Our target is the thiol:disulfide interchange protein DsbG, from Gammaproteobacteria.

Here is its sequence: MDARWQPDAKQIIYTFTDPNCPYCHRFRTQASPWIDAGLVQFRHIVVGILAPSSLEKAAVILASEDPEKALGINRERHSKGGIKIDKELVAKGTALVEENNKLMRSLGLFATPSSYYFDEKGDIQSIQGLPQGKMFATVMGSPKPK

And here is the minibinder we start from: QDEFPLPPVGASLSDAELEELAEQAAKLYKEIERESDDDDGGSAKSKQLKKQLAFLLAILAYYSVRRRRRRRRRR

Predicted complex (target, then binder):
């Protein structure tokens, strides 16, 4: 599939994610086989709700040139306190995080990850929390690649 | 390299498409308010509309970061 293989066939998952959330970390890690195979893309709505430092980390991420890359750095540093705080980036990003926090509350979502995905019929579905069992591949939109 | 593959070109939304989504979200919001007044807020239609709105709002939130917040002058 030359010009048409991506992204028309790819599952796209919009997920509310807190930089300190252990389940968010596990969700992204468990999804790596699909992501590495080009079958799934995560689009993270970064929030700062779980711990005192969540707002600052989320602000740094959202103020970065490439927020998804910054979130990746945060994930790589999971056991080392996450992404490092930069006061200038915190100042730039705080309002964006607060807007995402407000959106998440207004949607009645109080836990991360909270995700939206396309089912096999192409309809939007939602799930709160880490998908369990068979639901994981359902959310990914395909069987686990080899 | 990023831990997340970059979105393919076809997955990106233009500013015009984002504006259309924002208009659709506003219409859905009004529709949901009207439905909440008329039923228990748990009908199948109401739940479907809320899910669609949540999805549109999640998309809009995701893309707002890509354009970076800037101070806007008053019009």
């Amino acid at each position: 599939m030359d010009a048409r293989w991506q992204p028309d066939a790819k599952q796209i998952i919009y997920t509310f994610t807190d930089p300190n959330c252990p389940y968010c970390h596990r969700f992204r890690t468990q999804a790596s086989p699909w992501i590495d195979a080009g079958l799934v893309q995560f689009r993270h709505i970064v929030v700062g709700i779980l711990a005192p430092s969540s707002l600052e980390k989320a602000a740094v991420i959202l103020a970065s040139e490439d927020p998804e890359k910054a979130l990746g750095i945060n994930r790589e540093r999971h056991s080392k306190g996450g992404i490092k705080i930069d006061k200038e980036l915190v100042a730039k990003g705080t309002a964006l995080v607060e807007e995402n926090n407000k959106l998440m509350r207004s949607l009645g979502l109080f836990a991360t990850p909270s995700s939206y995905y396309f089912d096999e019929k192409g309809d939007i579905q939602s799930i709160q929390g880490l998908p369990q069992g068979k639901m994981f591949a359902t959310v990914m939109g395909s069987p686990k690649p080899k | 390299q990023d831990e997340f593959p970059l979105p393919p070109v076809g997955a990106s939304l233009s500013d015009a498409e984002l504006e259309e989504l924002a208009e659709q979200a506003a219409k859905l919001y009004k529709e949901i308010e009207r439905e909440s007044d008329d039923d228990d807020g748990g009908s199948a239609k109401s739940k479907q509309l809320k899910k669609q709105l949540a999805f549109l709002l999640a998309i809009l939130a995701y893309y707002s970061v890509r354009r970076r917040r800037r101070r806007r002058r008053r019009r």

Every structure and every change in binding here is a computed prediction, with no measurement to confirm it.

The first candidate carries A54L, A58G and R68I, all in the binder's second helix. In the starting design, our parent for now, Ala54 rests against the target's Leu107 and Tyr116, Ala58 rests against its Phe16 and Ile45, and Arg68 has no regular partner. For this variant, we'd expect binding to be far weaker than the parent's. No reliable complex emerges, so we keep the parent. Leucine may crowd a close fit, and glycine may loosen the helix, but we can't separate these effects.

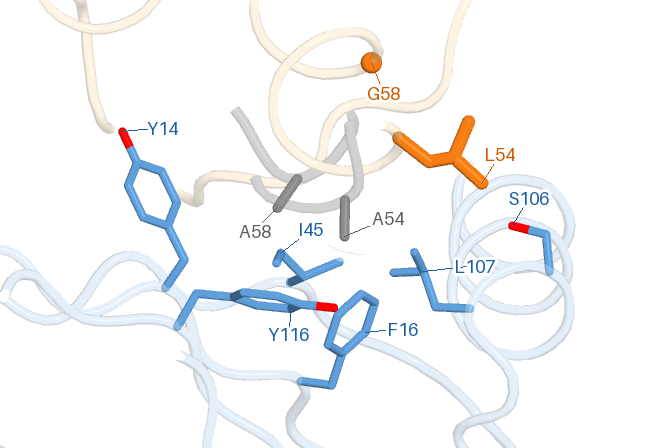
A54L and A58G, with old side chains in gray, new ones in orange, and target residues including Phe16, Ile45, Leu107 and Tyr116 in blue. Throughout, dashed lines are the polar contacts of just the one model drawn; the description keeps to bonds found in a majority of the models.

Now take E3D and L6F, in the binder's N-terminal loop, where neither Glu3 nor Leu6 stays in touch with the target. Should these mutations be made, recognition of the target is predicted to deteriorate. Asp3 forms salt bridges with the target's Arg28 and Arg75 and a hydrogen bond with its His44, while Phe6 pairs backbone to backbone with His44 and leans on the neighbouring Ile45. The binder also shifts, so these new contacts may come at the expense of its original fit.

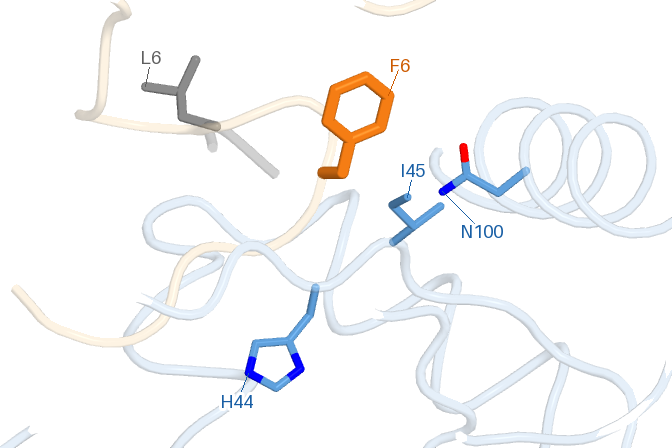
L6F near the target's His44, Ile45 and Asn100, with the old binder overlaid on the new pose.

Next come E3I and A11Q in the loop, with A54D in the helix. Glu3 is unengaged, Ala11 has a backbone hydrogen bond to the target's Arg43, and Ala54 sits against the target's Leu107 and Tyr116. Against the parent, this set is predicted to leave us a much poorer binder, and it yields no dependable placement on the target. Burying a charged aspartate against hydrophobic side chains is a plausible cost, though the loop mutations could contribute too.

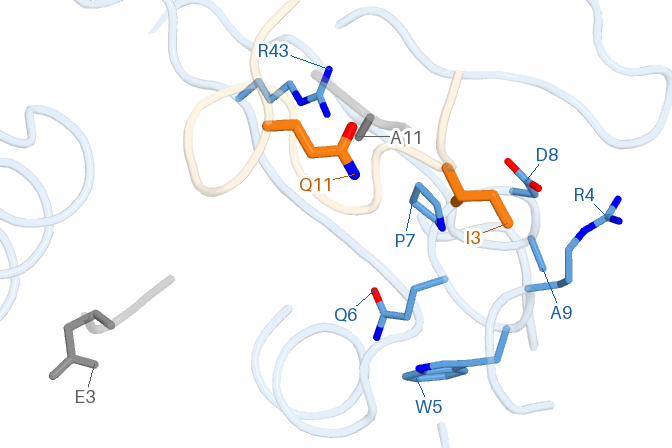
E3I and A11Q laid onto the parent's pose, with target residues including Arg4, Trp5, Pro7 and Arg43.

What about E3A alone, which trims that unengaged loop glutamate to a methyl group? Predicted target engagement is comparable to the parent's, and the parent stays. Ala3 finds no partner either, although the binder moves and its Ala58 loses touch with the target's Ile45. The glutamate apparently contributes little.

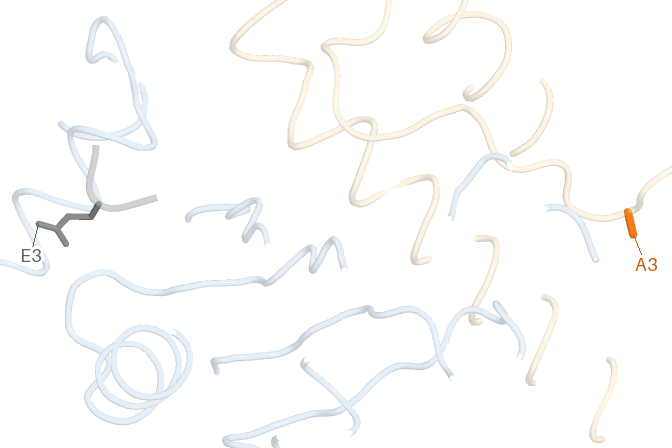
E3A, with the old binder overlaid on the new pose and no target residue near enough to draw.

We move along the second helix to V65E. Here the binder's Val65 lies against the target's Leu62. For the V65E variant, we'd expect binding to be weaker than the parent's. Glu65 makes no lasting contact, and the binder adopts a different pose. This is a single mutation, so we can reasonably infer that the hydrophobic contact helps position the helix, and that a carboxylate is a poor substitute.

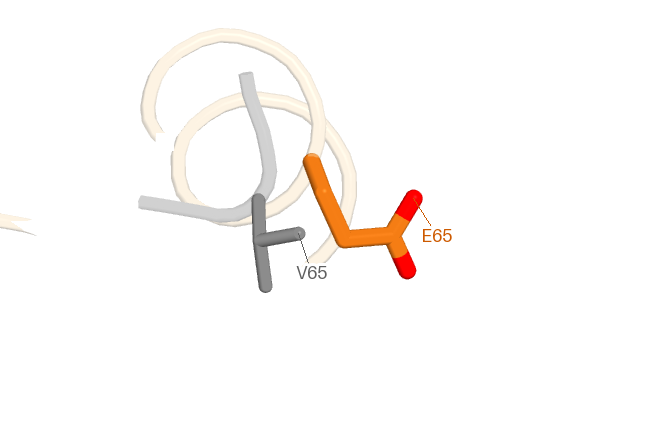
V65E, with the old binder superimposed on the new pose and no target residue within drawing range.

This candidate pairs P8E with A58W. Pro8, in the loop, has no consistent target contact, while Ala58 faces the target's Phe16 and Ile45. Should both be made, we expect recognition to deteriorate sharply. There is no trustworthy complex to inspect, but the bulky tryptophan may well keep the helix from seating. The loss of the proline could also matter.

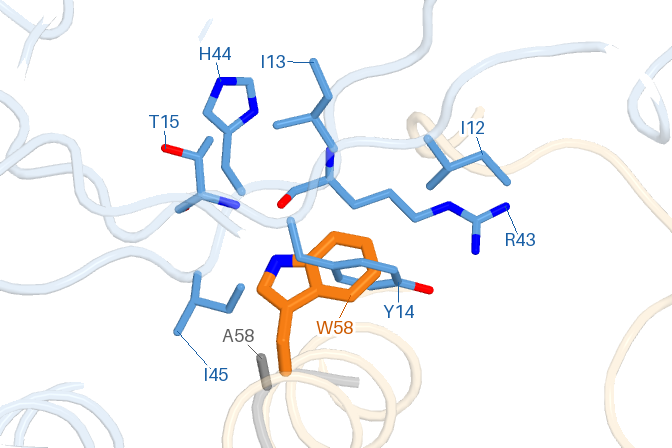
A58W laid onto the parent's pose, among target residues including Tyr14, Arg43, His44 and Ile45.

Back in the loop, consider A11E, at the alanine whose backbone bonds to the target's Arg43. Against the parent, A11E is predicted to give us a better binder. Yet Glu11 only brushes Arg43, the pose shifts, and the binder's Ala58 comes away from the target's Ile45. A negative charge near an arginine may help, but the contacts don't really explain the gain. We carry A11E forward in the new parent.

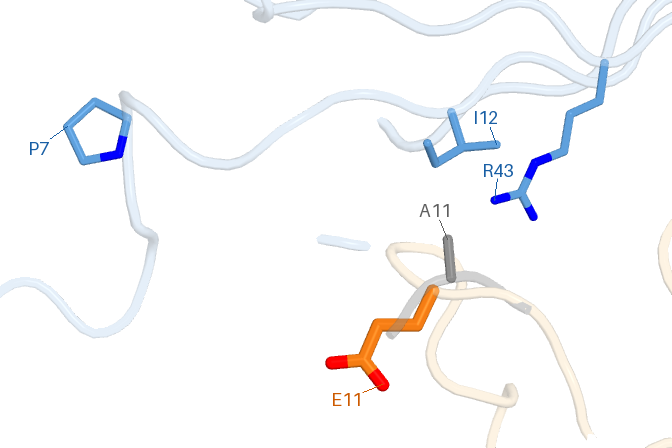
A11E beside the target's Pro7, Ile12 and Arg43.

Right next door are V9L and G10P. Val9 rests on the target's Phe118, and Gly10 just grazes its Arg43. The predicted effect on target engagement is an improvement over the parent. Leu9 reaches both Tyr14 and Phe118 of the target, and Leu9 and Pro10 each make a backbone hydrogen bond to Arg43. The binder's Glu11 gains a salt bridge with that arginine, and its Tyr63 a hydrogen bond to Tyr14. Perhaps leucine fills the aromatic patch while proline steadies the loop. The credit belongs to the pair, and both join the parent.

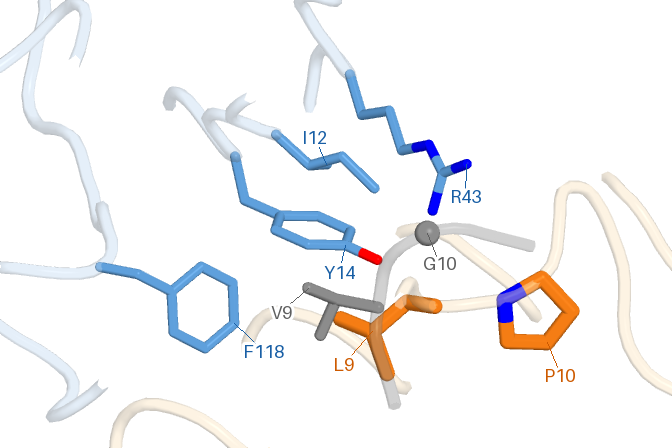
V9L and G10P with the target's Ile12, Tyr14, Arg43 and Phe118.

Now we have L9W and E11T in the loop, and F55H in the helix. Leu9 lies on the target's Tyr14 and Phe118, Glu11 bonds to its Gln41 and Arg43, and Phe55 nestles against its Tyr14, Tyr116 and Ile124. We'd expect this variant to bind far more weakly than the parent, and its position on the target is uncertain. Tryptophan may be too large for the leucine's place, and histidine too polar for the phenylalanine's, while threonine gives up the charge.

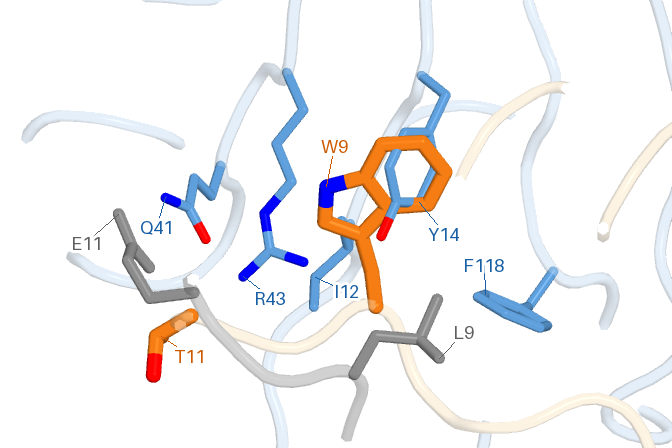
L9W and E11T laid onto the parent's pose, near the target's Tyr14, Gln41, Arg43 and Phe118.

The next candidate combines L6M, L9Y and Y63I. Leu6 has no settled partner, Leu9 occupies the aromatic patch, and the helix's Tyr63 hydrogen-bonds to the target's Tyr14 and Arg43. Should these be made, recognition is predicted to deteriorate severely, with no convincing bound arrangement. Isoleucine has no hydroxyl to offer at position 63, and a ring at position 9 may crowd the loop, so the same region could be disturbed from both sides.

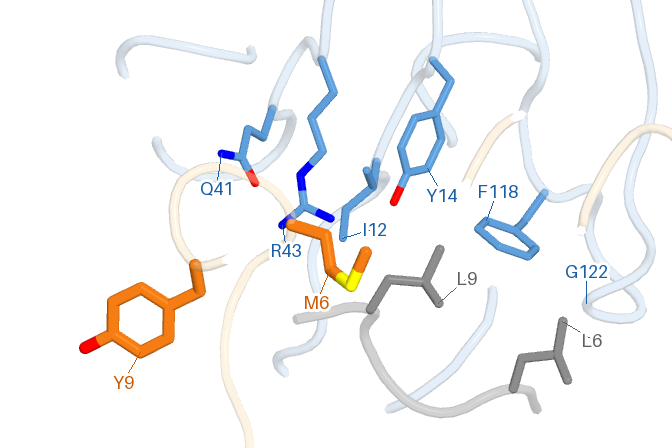
L9Y and L6M laid onto the parent's pose, with target residues including Tyr14, Arg43, Phe118 and Gly122.

Consider L9I with P10A. Both original loop residues make backbone hydrogen bonds to the target's Arg43, and Leu9 also covers its Tyr14 and Phe118. Against the parent, the pair is predicted to leave a far poorer binder. No reliable pose remains, even though isoleucine is just an isomer of leucine. Branching next to the backbone, together with the loss of proline's constraint, may change the shape this loop presents.

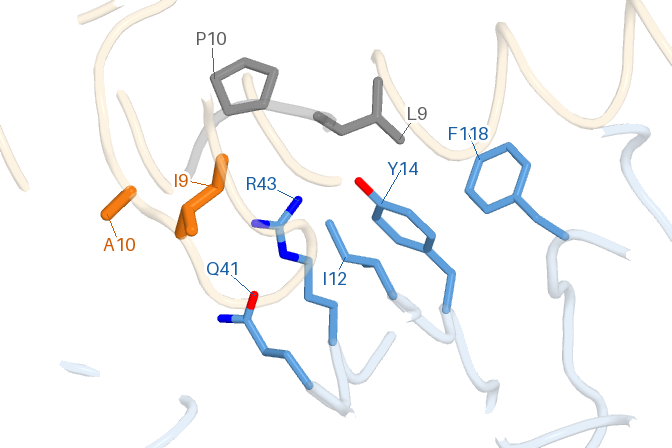
L9I and P10A laid onto the parent's pose, beside the target's Ile12, Tyr14, Arg43 and Phe118.

We return to the helix for K51I, A54M and L57F. Lys51 touches the target's Ile124, Ala54 its Tyr116, and Leu57 its Leu103. Predicted engagement of the target is greatly reduced relative to the parent, and the binder can't be placed with confidence. Hydrophobic side chains suit these partners chemically, so the trouble may be shape, with extra bulk at 54 and 57 holding the helix off the surface.

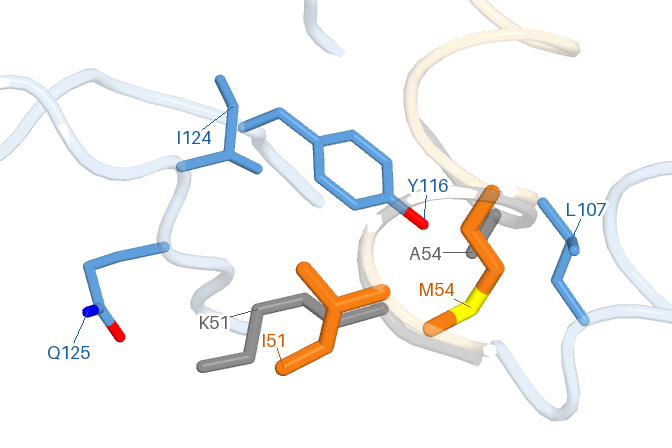
K51I and A54M laid onto the parent's pose, by the target's Leu107, Tyr116, Ile124 and Gln125.

Here are P7W and P10Q in the loop, with A61Y in the helix. Pro7 has no regular contact, Pro10 bonds through its backbone to the target's Arg43, and Ala61 skims the target's Ile45, Asn100 and Leu103. For this variant, we'd expect binding to be much weaker than the parent's. The binder docks differently, with Trp7 on the target's Tyr14, His44 and Ile45, and neither Gln10 nor Tyr61 engaged. The tryptophan's new contacts apparently can't make up for the arrangement that is lost.

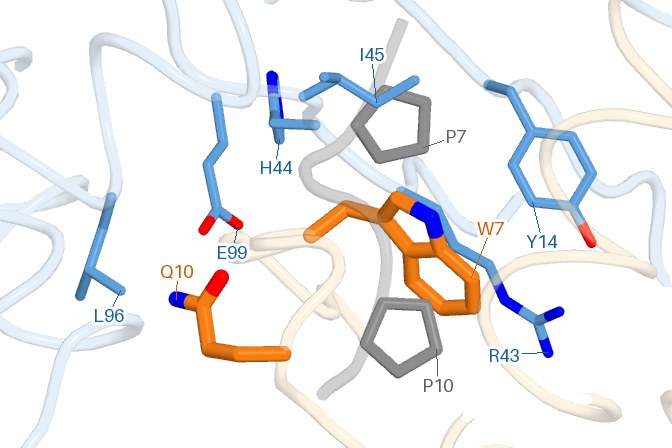
P7W and P10Q, with the old binder overlaid on the new pose, near the target's Tyr14, Arg43, His44 and Ile45.

Now take L9V, E11Q and R66E. Leu9 has its aromatic contacts and backbone bond, Glu11 engages the target's Gln41 and Arg43, and the helix's Arg66 lightly meets the target's Asp66. Should these be made, we predict that recognition will deteriorate a great deal. Val9 sits on the target's Ile12, Tyr14 and Phe118 but lacks the bond to Arg43, and Gln11 offers that arginine a backbone bond in place of a salt bridge. Glu66 has no steady partner. The binder's Leu6 picks up the target's Ile124, while its Tyr63 loses the bond to Tyr14. A thinner polar network could be responsible, as could repulsion from Asp66.

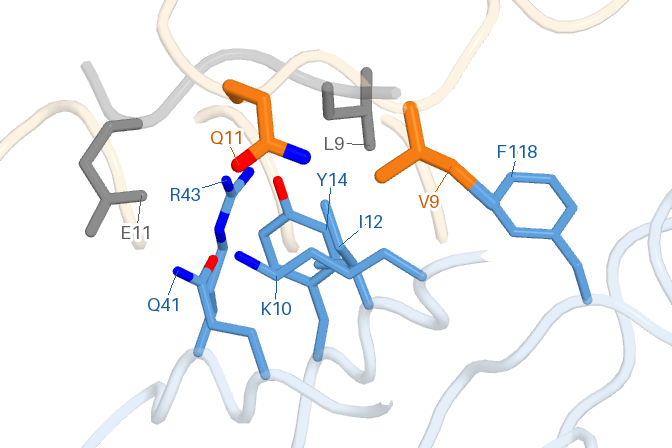
L9V and E11Q with the target's Ile12, Tyr14, Gln41, Arg43 and Phe118.

Next is A58L by itself. In the current parent, this helix alanine faces the target's Phe16 and Tyr116. Against the parent, A58L is predicted to leave a much poorer binder. Leu58 keeps those partners and adds the target's Tyr14 and Ile45, and the binder's Arg68 gains a salt bridge to the target's Glu99. But the binder's Leu9 comes off Tyr14, its Tyr63 loses the hydrogen bond there, and its Leu57 leaves the target's Leu103. The larger side chain seems to act as a wedge.

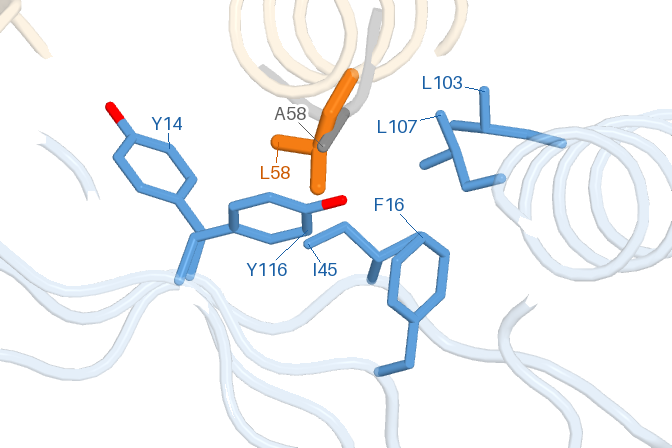
A58L among the target's Tyr14, Phe16, Ile45, Leu103, Leu107 and Tyr116.

And A58M, a flexible chain in that same spot against the target's Phe16 and Tyr116? The predicted effect on engagement is a large reduction relative to the parent. Met58 additionally reaches the target's Tyr14, Thr15 and Ile45, and the salt bridge from the binder's Arg68 appears again. In the loop, however, Leu9 leaves Tyr14, and the target's Arg43 loses both Pro10's backbone bond and Glu11's salt bridge. Again, bulk here probably disturbs the fit elsewhere.

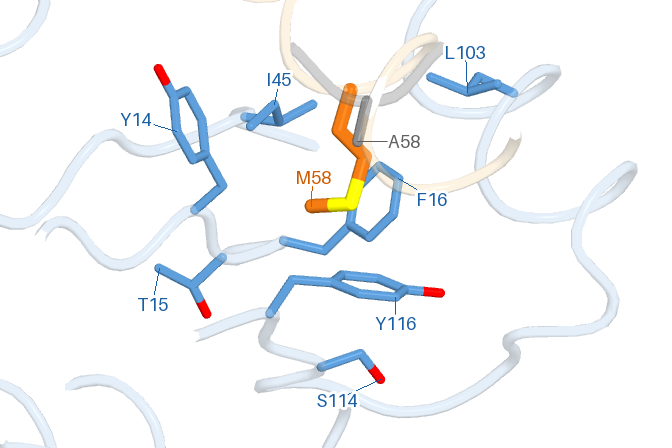
A58M among target residues including Tyr14, Thr15, Phe16, Ile45 and Tyr116.

Staying in the helix, we have Q52R, L57Q and I59A. Gln52 has no lasting partner, Leu57 lies on the target's Leu103, and Ile59 on its Tyr14. For this variant, we'd expect binding to be stronger than the parent's. Arg52 forms a salt bridge with the target's Asp123, Gln57 only grazes its Leu103 and Leu107, and Ala59 still meets Tyr14. The binder's Leu6 gains the target's Ile124, while its Glu11 loses the salt bridge to Arg43. The new charge pair may help, and so may an easier fit around the smaller alanine, but neither is tested alone. All three mutations enter the parent.

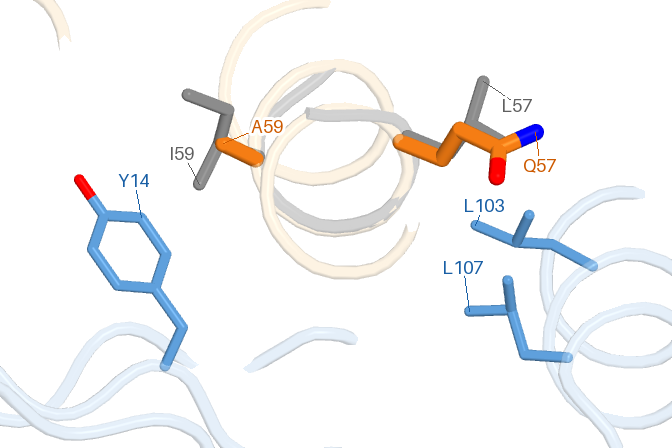
L57Q and I59A with the target's Tyr14, Leu103 and Leu107.

On this new parent comes A58L again, with Ala58 still against the target's Phe16 and Tyr116. Should it be made here, recognition is expected to deteriorate. Leu58 once more adds the target's Tyr14 and Ile45, and the binder's Leu9, Ala54 and Ala61 gain the target's Ile12, Leu107 and Ile45, respectively. However, the binder's Phe55 parts from Tyr116, and its Tyr63 loses the hydrogen bond to Tyr14. The added packing seems to be worth less than what it displaces.

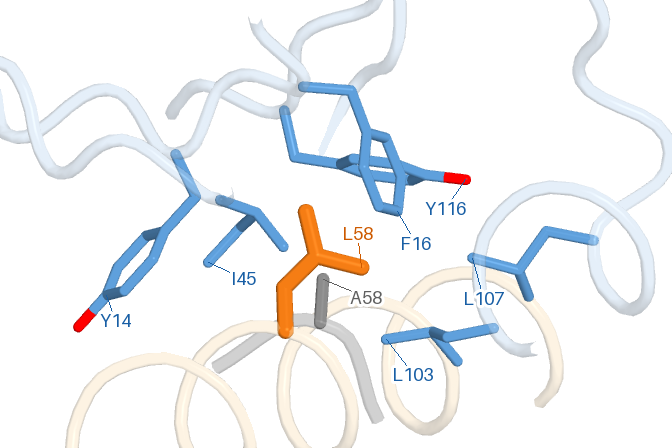
A58L in this parent, with the target's Tyr14, Phe16, Ile45, Leu103, Leu107 and Tyr116.

Now consider P10V with A54G. The loop's Pro10 has its backbone bond to the target's Arg43, and the helix's Ala54 rests on the target's Tyr116. Against the parent, these are predicted to leave a poorer binder. Val10 scarcely reaches Arg43, and Gly54 only skims Tyr116 and nearby Leu107. As the pose shifts, the binder's Gln48 bonds to the backbone of the target's Ile124, and its Ala58 gains the target's Tyr14 and Ile45. Meanwhile the binder's Leu6 leaves Ile124, Leu9 loses its backbone bond, and Arg52 its salt bridge. Both mutations may loosen the backbone, and we keep neither.

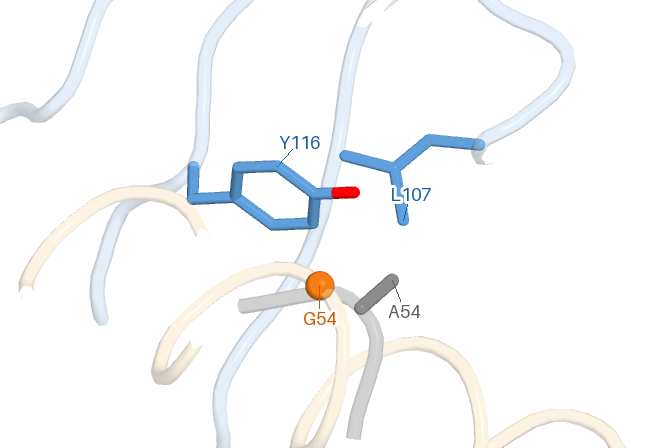
A54G beside the target's Leu107 and Tyr116.

So the best design overall carries V9L, G10P, A11E, Q52R, L57Q and I59A. It is predicted to bind far better than the starting design, with a confidently modelled interface.

Here is its sequence: QDEFPLPPLPESLSDAELEELAEQAAKLYKEIERESDDDDGGSAKSKQLKKRLAFLQAALAYYSVRRRRRRRRRR

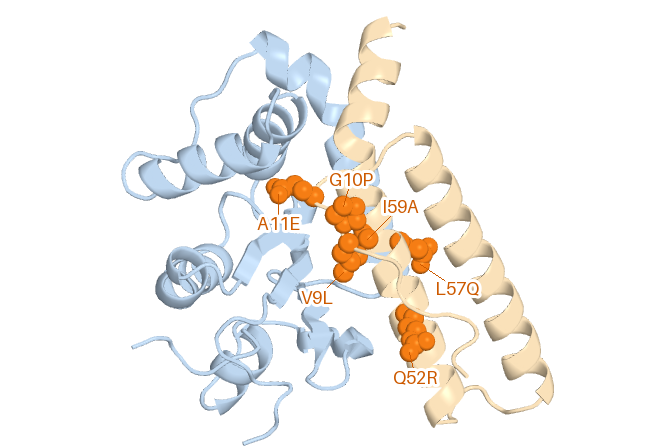
The whole final complex, with the target in pale blue, the binder in pale orange, and side chains that differ from the start as orange spheres.

What does DsbG want from a binder? The predictions favor a loop and a helix that meet around the target's Tyr14 and Arg43. In the loop, they favor leucine at 9 together with proline at 10, which cover the target's Tyr14 and Phe118 and offer backbone bonds to Arg43. They also favor glutamate at 11, which ends up hydrogen-bonded to the target's Gln41.

Along the helix, the favored design has an aromatic Phe55 against the target's Tyr14, Tyr116, Phe118 and Ile124, with small alanines at 54, 58 and 59. The binder's Tyr62 and Tyr63 engage Tyr14 and Arg43, and its hydrophobic Val65 meets the target's Leu62. Positive charges flank this core, with the binder's Arg52 paired to the target's Asp123, and its Arg68 and Arg72 to the target's Glu99, though no candidate isolates their worth.

The clearest things to avoid, because single mutations show them, are extra bulk at 58 and a glutamate at 65. More tentatively, the combined mutations argue against replacing Ala54 or Pro10, or putting an aromatic ring at 9. When a larger side chain gains contacts on this target, look at what the rest of the binder gives up, because the predictions favor keeping the loop and the helix seated together.